The target is ferritin.

Target sequence: MLNDKITEMLNNQINKEFFSWYLYLDISNYYANKNLDGFANWFSIQAQEEYAHAQLFLKYLLNNGEKVKLLPIAAPESSFLDFKTPLSAAFEHELFITASINEIYAEAYAQKDFKTMQFLDWFVKEQGEEEKNVDDLCKRFDLFGTDPRGLYLLDNELASRVYTAPSLVI

Starting nanobody, numbered sequentially along the chain: QLQLVESGGGLVQAGGSLRLSCTASGSTFAMGWFRQGPGKEREFVAYIRLSGTNIYYADSVKGRFTISRDNAKNTLYLQMNSLKSEDTAVYYCAAKLLYTKDWGVWGKGTRVTVSS

Co-folded model of the target and the binder:
């Protein structure tokens, strides 16, 4: 069984991962509406990954005999000013999710909850990749996306992303 | 629950400076300062996202106020220079936990009075 504070933090994290899914779905729909189907695909795949992340936290709680408490998923801010704004929002969001996971990790360390730390290790690594991927997108957009030909090529590049389920087995 | 605690308000002469602080009990997507002058509606002052690179100021304070944050301490700062009587207000710290339209968490405020 888990400490009550850890259980509360993990339940809040489930909600944040579901919000990540909802945010990236909203961004995907924005790009689809603008006929940037590659960007739409990339974020649709990212949304699927976040949904799977929420399920992993949920399963971890259930495997430890804890109750899952589903909270309301907030509406994302859907006013995107240009094609760059959703990328910036995604990058800042990933930084926040990393900070949120690190807070749970720190509490698990303080409680000597080593199994929760081991579970979170996968997400610590995953967040490093997610931050880099979105940061790289922001930078490539700045380099290439402000020109129509560059935007077209970048959009084609993003269209090739396919979903891969998380490697973490719990 | 996320809590925000402001400090640093006080009485200052016009042309002077003050530094406001706001400590959050946890991480936030974004933090900002708002103010409410006597008989006025609350107005936006400044806003900063977690990365520290997305910073926005109200036109009335641009060039005079500087917002910053220390993420290791979960602390937001507002350096207020060249203060004017129009800057007299209760200053509120606010936070967004997520990328949403609304500010979800507010501090109780700290009073700044600028006298001539």
């Amino acid at each position: 069984m888990l400490n009550d504070k850890i259980t509360e933090m993990l339940n809040n994290q489930i909600n944040k991962e579901f919000f990540s899914w909802y945010l990236y779905l909203d961004i995907s729909n924005y790009y689809a509406n603008k006929n940037l189907d590659g960007f739409a695909n990339w974020f649709s795949i990212q949304a699927q990954e976040e949904y799977a992340h929420a399920q992993l936290f949920l399963k971890y709680l259930l495997n430890n005999g804890e109750k899952v408490k589903l909270l309301p998923i907030a509406a994302p801010e859907s006013s995107f000013l240009d094609f760059k704004t959703p990328l910036s929002a995604a990058f800042e969001h990933e930084l926040f999710i990393t900070a949120s996971i690190n807070e749970i990790y720190a509490e698990a360390y303080a409680q000597k909850d080593f199994k929760t730390m081991q579970f979170l290790d996968w997400f610590v690594k995953e967040q490093g990749e997610e931050e880099k991927n979105v940061d790289d997108l922001c930078k490539r957009f700045d380099l290439f996306g402000t020109d129509p030909r560059g935007l077209y090529l970048l959009d084609n590049e993003l269209a090739s992303r396919v979903y891969t389920a998380p490697s973490l087995v719990i | 629950q996320l809590q925000l605690v402001e400090s640093g308000g006080g009485l200052v002469q016009a042309g002077g400076s003050l530094r406001l602080s706001c400590t959050a009990s946890g991480s936030t997507f974004a933090m900002g300062w708002f103010r409410q002058g006597p008989g006025k509606e609350r107005e936006f002052v400044a806003y900063i996202r977690l990365s520290g690179t997305n910073i926005y100021y109200a036109d009335s304070v641009k060039g005079r106020f500087t917002i910053s944050r220390d993420n290791a301490k979960n602390t937001l700062y507002l350096q207020m220079n060249s203060l004017k009587s129009e800057d007299t207000a209760v200053y509120y710290c606010a936070a967004k936990l997520l990328y949403t339209k609304d500010w979800g968490v507010w501090g109780k405020g700290t009073r700044v009075t600028v006298s001539s």

All structures here are computed rather than measured, so every effect on binding should be read as a prediction.

Trial 1, L50F + L98M, is predicted to be beneficial. Binder Phe50 keeps the leucine's backbone hydrogen bond to target Glu92 and its packing against Leu95 and Phe96, and the larger ring also reaches Ala99. Binder Met98 adds target Lys16 to the existing contacts with Phe19 and Phe96. Wider nonpolar coverage may outweigh the loss of a salt bridge between binder Lys96 and target Glu77, though neither change can be credited alone. This variant becomes the parent sequence, on which further changes are made.

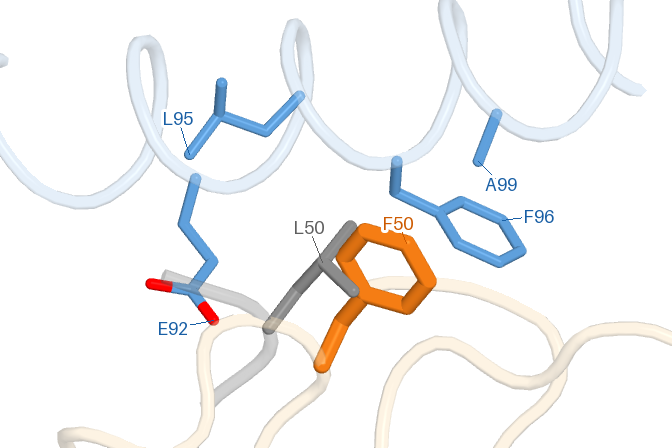
L50F beside target Glu92, Leu95, Phe96 and Ala99, with the old side chain in gray, the new one in orange and target residues in blue. The close-ups each come from a single predicted structure, whose polar contacts are dashed; some don't hold up in repeat predictions, and the text doesn't count them.

In trial 2, F29M is predicted to be neutral. Binder Phe29 lies against target Glu92, His93 and Phe96, and methionine retains all but His93. Binder Arg49 also loses contact with target Glu92, and binder Tyr99 with target Leu23. A flexible hydrophobic chain apparently substitutes for the ring without improving on it, and Phe29 stays.

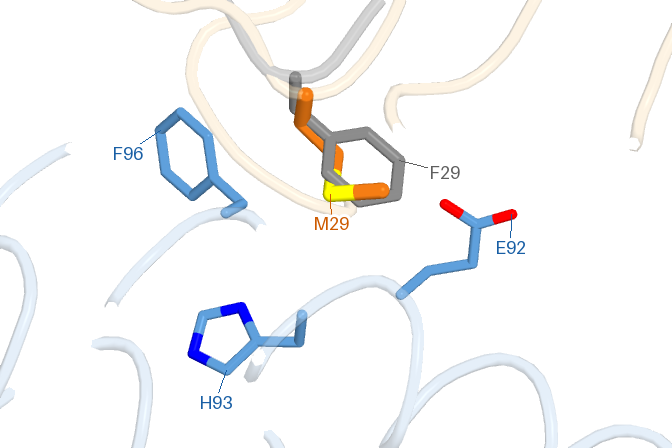
F29M with target Glu92, His93 and Phe96.

Trial 3 makes R49K + L97E, a pair predicted to be beneficial. Binder Lys49 rests against target Glu92 as the arginine does, while binder residue 97 only grazes target Phe96 as either leucine or glutamate. The contacts do not explain the gain. Both changes enter the parent sequence.

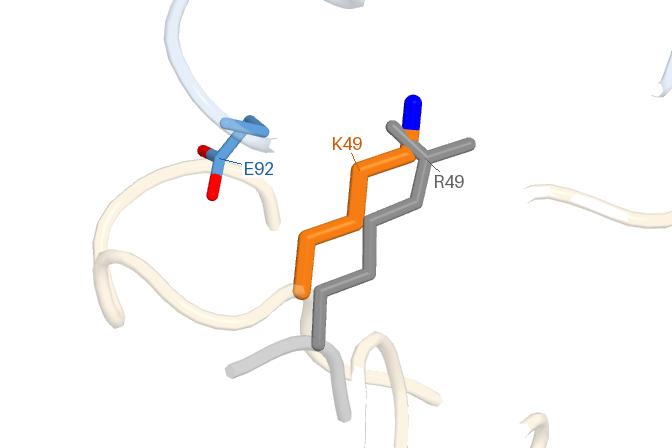
R49K next to target Glu92.

For trial 4, M98N + K101R, the predicted effect is strongly deleterious. Binder Met98 spans target Lys16 and Phe19, whereas the shorter, polar asparagine reaches only Phe19. Arginine at binder position 101 largely gives up the lysine's contact with target Glu77. Binder Phe29 also leaves target His93, and binder Asn54 loses its hydrogen bond to target Glu92. An amide may be a poor match for the nonpolar surface around Phe19, but its effect is not isolated. Neither change is kept.

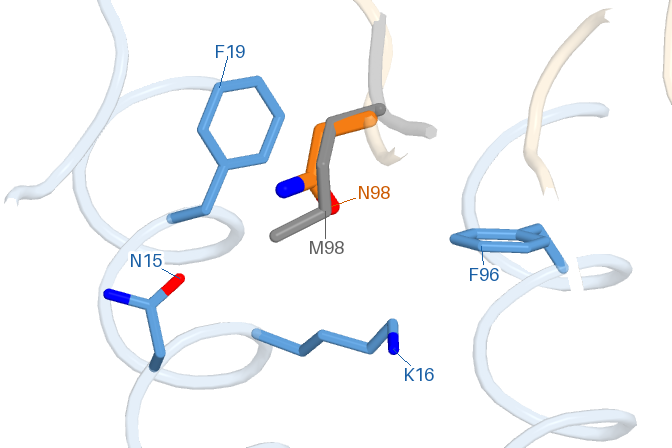
M98N among target Asn15, Lys16, Phe19 and Phe96.

F50Y + S51D, in trial 5, is predicted to be strongly deleterious. In the parent sequence, target Glu92 takes hydrogen bonds from the backbone of binder Phe50 and from both the backbone and hydroxyl of Ser51. All of these disappear, and Tyr50 packs only against target Ala99. Farther away, binder Phe29 loses target His93, and binder Tyr99 loses its backbone hydrogen bond with target Glu77. A likely cause is that Asp51 brings a negative charge to a glutamate that needs hydrogen-bond donors. The pair is dropped.

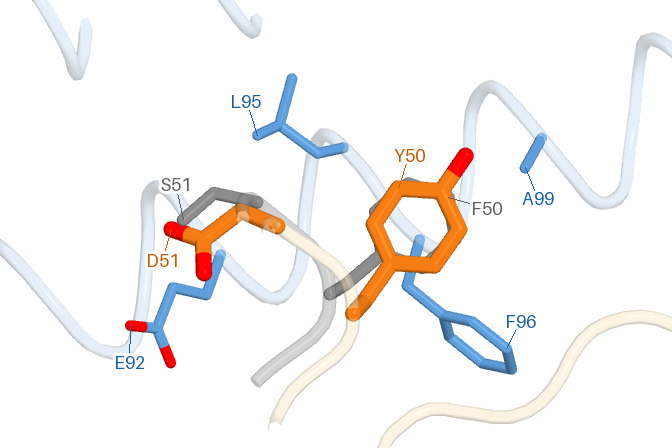
F50Y + S51D with target Glu92, Leu95, Phe96 and Ala99.

Trial 6 introduces K49Y + S51Y and is predicted to be highly deleterious. Binder Tyr49 still touches target Glu92, but Tyr51 trades the serine's bonds to that glutamate for packing against target Leu95 and a hydrogen bond to its backbone. Binder Phe50 loses its hold on both Glu92 and Leu95, and binder Phe29 parts from target His93. A new bond from binder Thr53 to Glu92 does not compensate. The bulky rings may crowd the loop out of position, and the parent sequence stands.

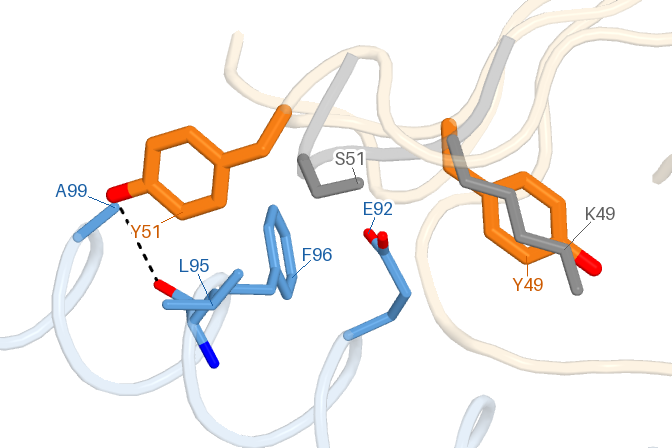
K49Y + S51Y against target Glu92, Leu95, Phe96 and Ala99.

In trial 7, S27W + K49R is predicted to be strongly deleterious. Binder Ser27 touches target Phe96 and hydrogen-bonds to Glu103, while tryptophan contacts only target Ala99. Binder Arg49 forms a salt bridge with target Glu92, but binder Asn54 loses its bond there. Binder Tyr99 leaves target Phe19, and binder Lys101 exchanges contact with target Glu77 for a backbone bond with Ala75. Such scattered differences suggest a shifted pose, perhaps to accommodate the indole. Both changes are discarded.

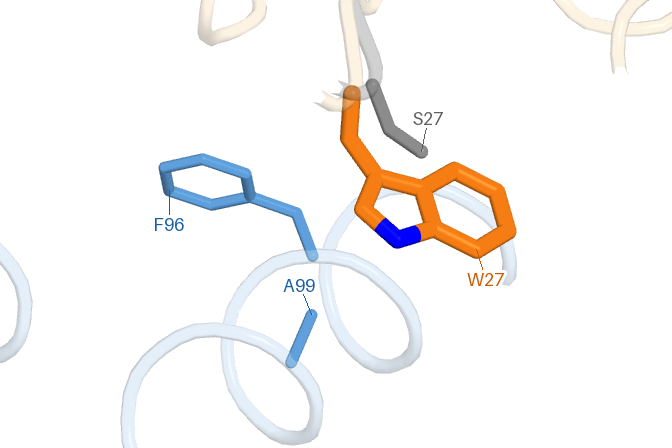
S27W near target Phe96 and Ala99, with the old binder superimposed on the new pose.

The prediction for trial 8, F50Y + Y99P, is a large deleterious effect. Binder Tyr50 preserves the phenylalanine's contacts. Binder Pro99 retains target Phe19 and the backbone bond with Glu77 and picks up His93, but it lacks the tyrosine's packing against Leu23, Glu77, Phe80 and Ala89. Binder Phe29 loses His93. Proline is probably too small to cover the patch that the aromatic ring fills, and the variant is set aside.

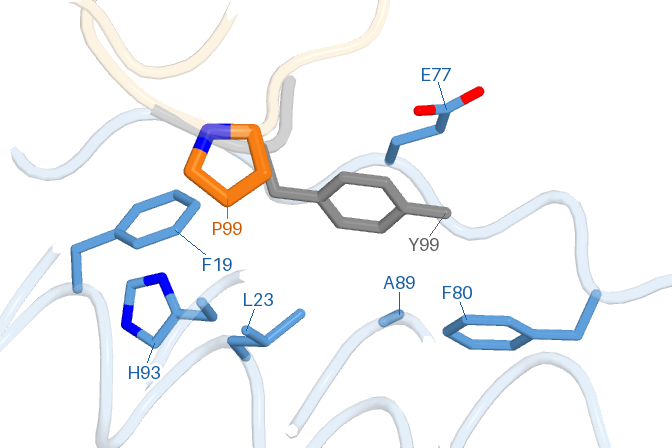
Y99P amid target Phe19, Leu23, Glu77, Phe80, Ala89 and His93.

Trial 9, F29Y + T100S, is predicted to be strongly deleterious. Binder Tyr29 keeps target Glu92 and Phe96 but not His93. Binder Thr100 sits against target Phe19, whereas serine, lacking the methyl group, only skims the target loop from Ala74 to Glu77. Either loss of packing could contribute, and the parent sequence is unchanged.

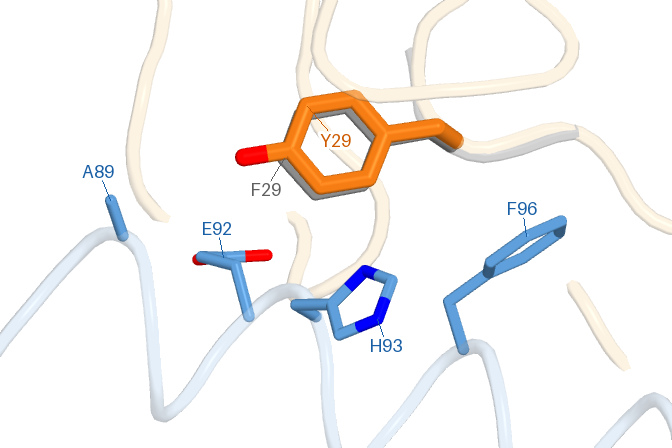
F29Y with target Ala89, Glu92, His93 and Phe96.

S27L, the single change in trial 10, is predicted to be beneficial. Binder Leu27 gives up the serine's hydrogen bond to target Glu103 and extends its packing from target Phe96 to Ala99, Ser100 and Glu103. Covering this stretch of helix seems to be worth more than a polar bond for which water can compete. Leu27 joins the parent sequence.

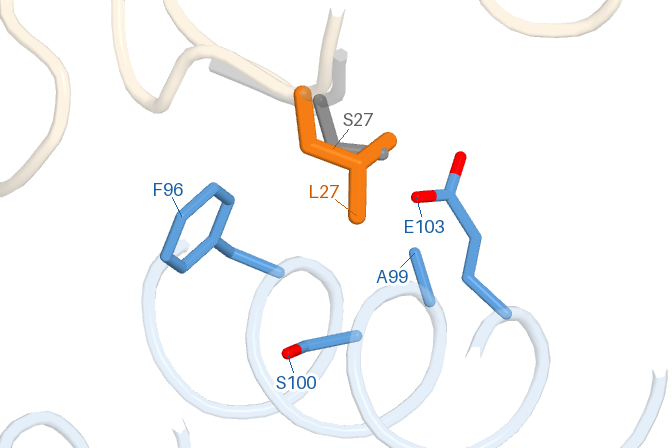
S27L along target Phe96, Ala99, Ser100 and Glu103.

Trial 11 combines L27S + F29Y and is predicted to be deleterious. Binder Ser27 regains hydrogen bonding to target Glu103 but sheds the leucine's broader packing, and binder Tyr29 again misses target His93. Undoing the previous gain may be enough to explain the result, and neither change is kept. This sequence differs from that of trial 9 only in retaining binder Thr100, so its milder setback against a better parent suggests that the threonine matters.

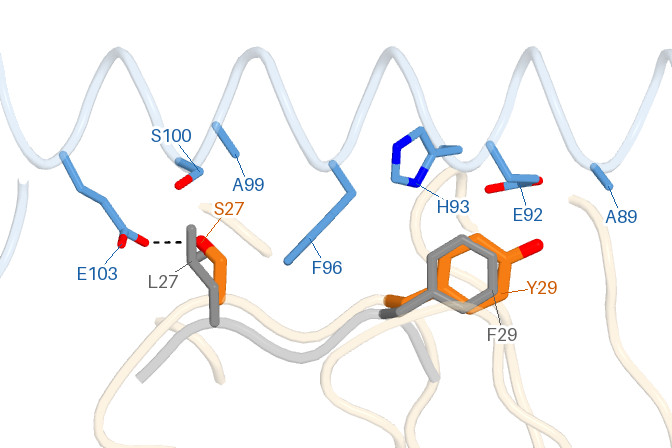
L27S + F29Y with target Glu92, His93, Phe96, Ala99, Ser100 and Glu103.

In trial 12, the predicted effect of F50Y + M98L is neutral. Binder Tyr50 reproduces the backbone bond to target Glu92 and the packing against Leu95, Phe96 and Ala99. Binder Leu98 holds target Phe19 and exchanges Lys16 for Phe96. Both positions appear to tolerate similar side chains, which points to S51D and Y99P as the likelier causes of the losses in trials 5 and 8. The parent sequence retains Phe50 and Met98.

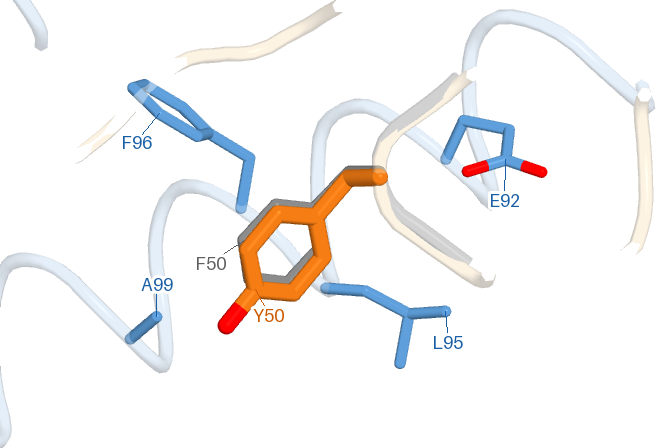
F50Y beside target Glu92, Leu95, Phe96 and Ala99.

Trial 13, K101L, is predicted to be deleterious. In the current parent sequence, binder Lys101 only brushes target Ala75 and Glu77, while leucine packs against Glu77. Closer contact therefore does not account for the outcome. A positive charge may suit this acidic, probably solvent-exposed spot better than a hydrocarbon does. Lys101 stays.

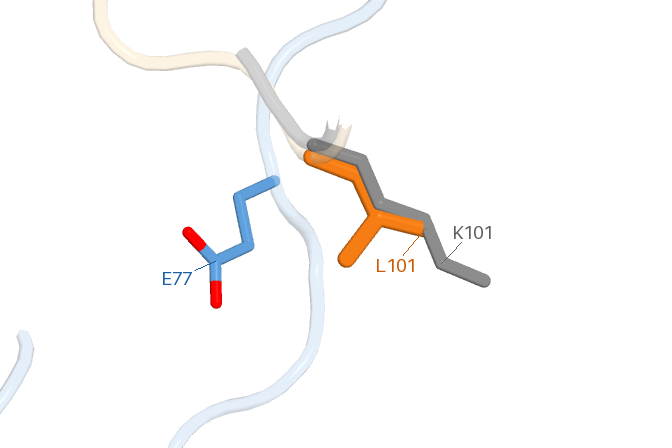
K101L next to target Glu77.

For trial 14, L27S + K49R is predicted to be strongly deleterious. Binder Ser27 again replaces much of the leucine's packing with hydrogen bonds to target Glu103. Binder Arg49 touches target Glu92 as lysine does, but the neighboring Phe50 loses its backbone bond to that glutamate. The drop is larger than reversing trial 10 would suggest, so arginine may add a cost by disturbing the loop. The pair is not carried forward.

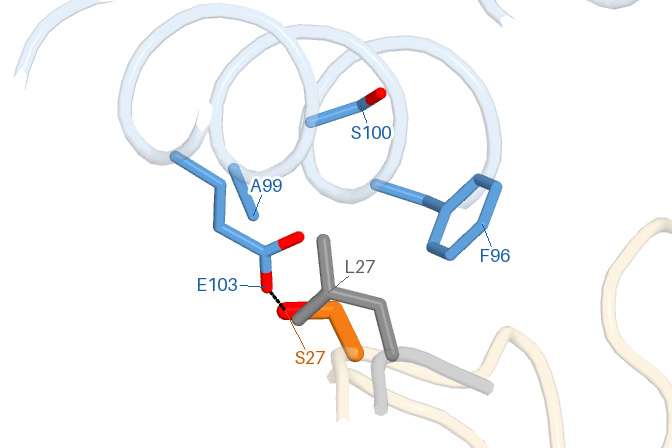
L27S along target Phe96, Ala99, Ser100 and Glu103.

Trial 15 makes L27F + F29L, which is predicted to be highly deleterious. Binder Phe27 keeps target Phe96, Ala99 and Glu103 but loses Ser100. Binder Leu29 keeps target Glu92 and Phe96 but loses His93. Since F29M also loses His93 and is neutral, that contact alone is an unlikely explanation. A rigid ring at 27 or a branched chain at 29 may fit poorly, but the trial cannot separate them. Neither is adopted.

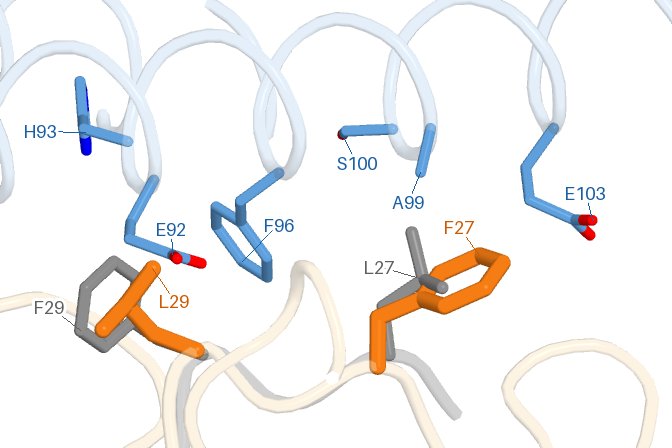
L27F + F29L with target Glu92, His93, Phe96, Ala99, Ser100 and Glu103.

The best design is the parent sequence established in trial 10, carrying S27L + R49K + L50F + L97E + L98M. It is predicted to be far better than the starting nanobody, and its interface is modeled with confidence.

Final sequence: QLQLVESGGGLVQAGGSLRLSCTASGLTFAMGWFRQGPGKEREFVAYIKFSGTNIYYADSVKGRFTISRDNAKNTLYLQMNSLKSEDTAVYYCAAKEMYTKDWGVWGKGTRVTVSS

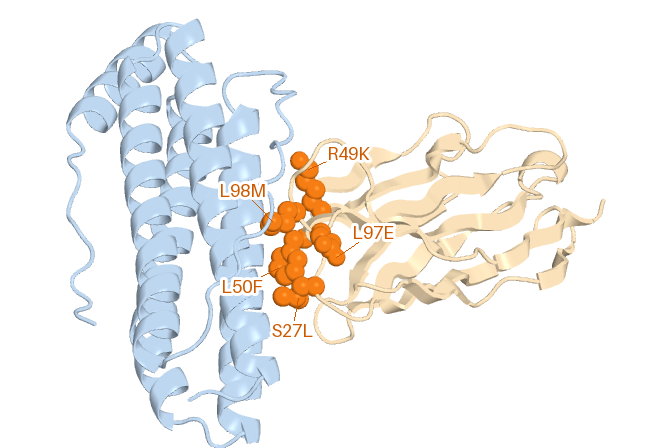
The whole final complex, with ferritin in pale blue, the nanobody in pale orange and the side chains that differ from the start as orange spheres.

The predictions favor a binder that surrounds target Glu92 with hydrogen-bond donors and covers the nearby helical surfaces with nonpolar side chains. The donors come from the binder backbone at 50 and 51 and from the side chains of Ser51 and Asn54, with Lys49 alongside. Binder Leu27, an aromatic ring at 50, and phenylalanine or methionine at 29 cover the helix around target Phe96. Around target Phe19, the preferred binder residues are methionine or leucine at 98, the large ring of Tyr99, and Thr100. Lysine is favored over leucine at binder position 101, near target Glu77.

The predictions disfavor acidic or bulky residues at binder position 51, large aromatics at 27, arginine at 49, and Asn98, Pro99 or Ser100, although each of these is seen only alongside another change. An added salt bridge or hydrogen bond is not expected to help when it comes at the expense of the surrounding packing or the existing bonds to target Glu92.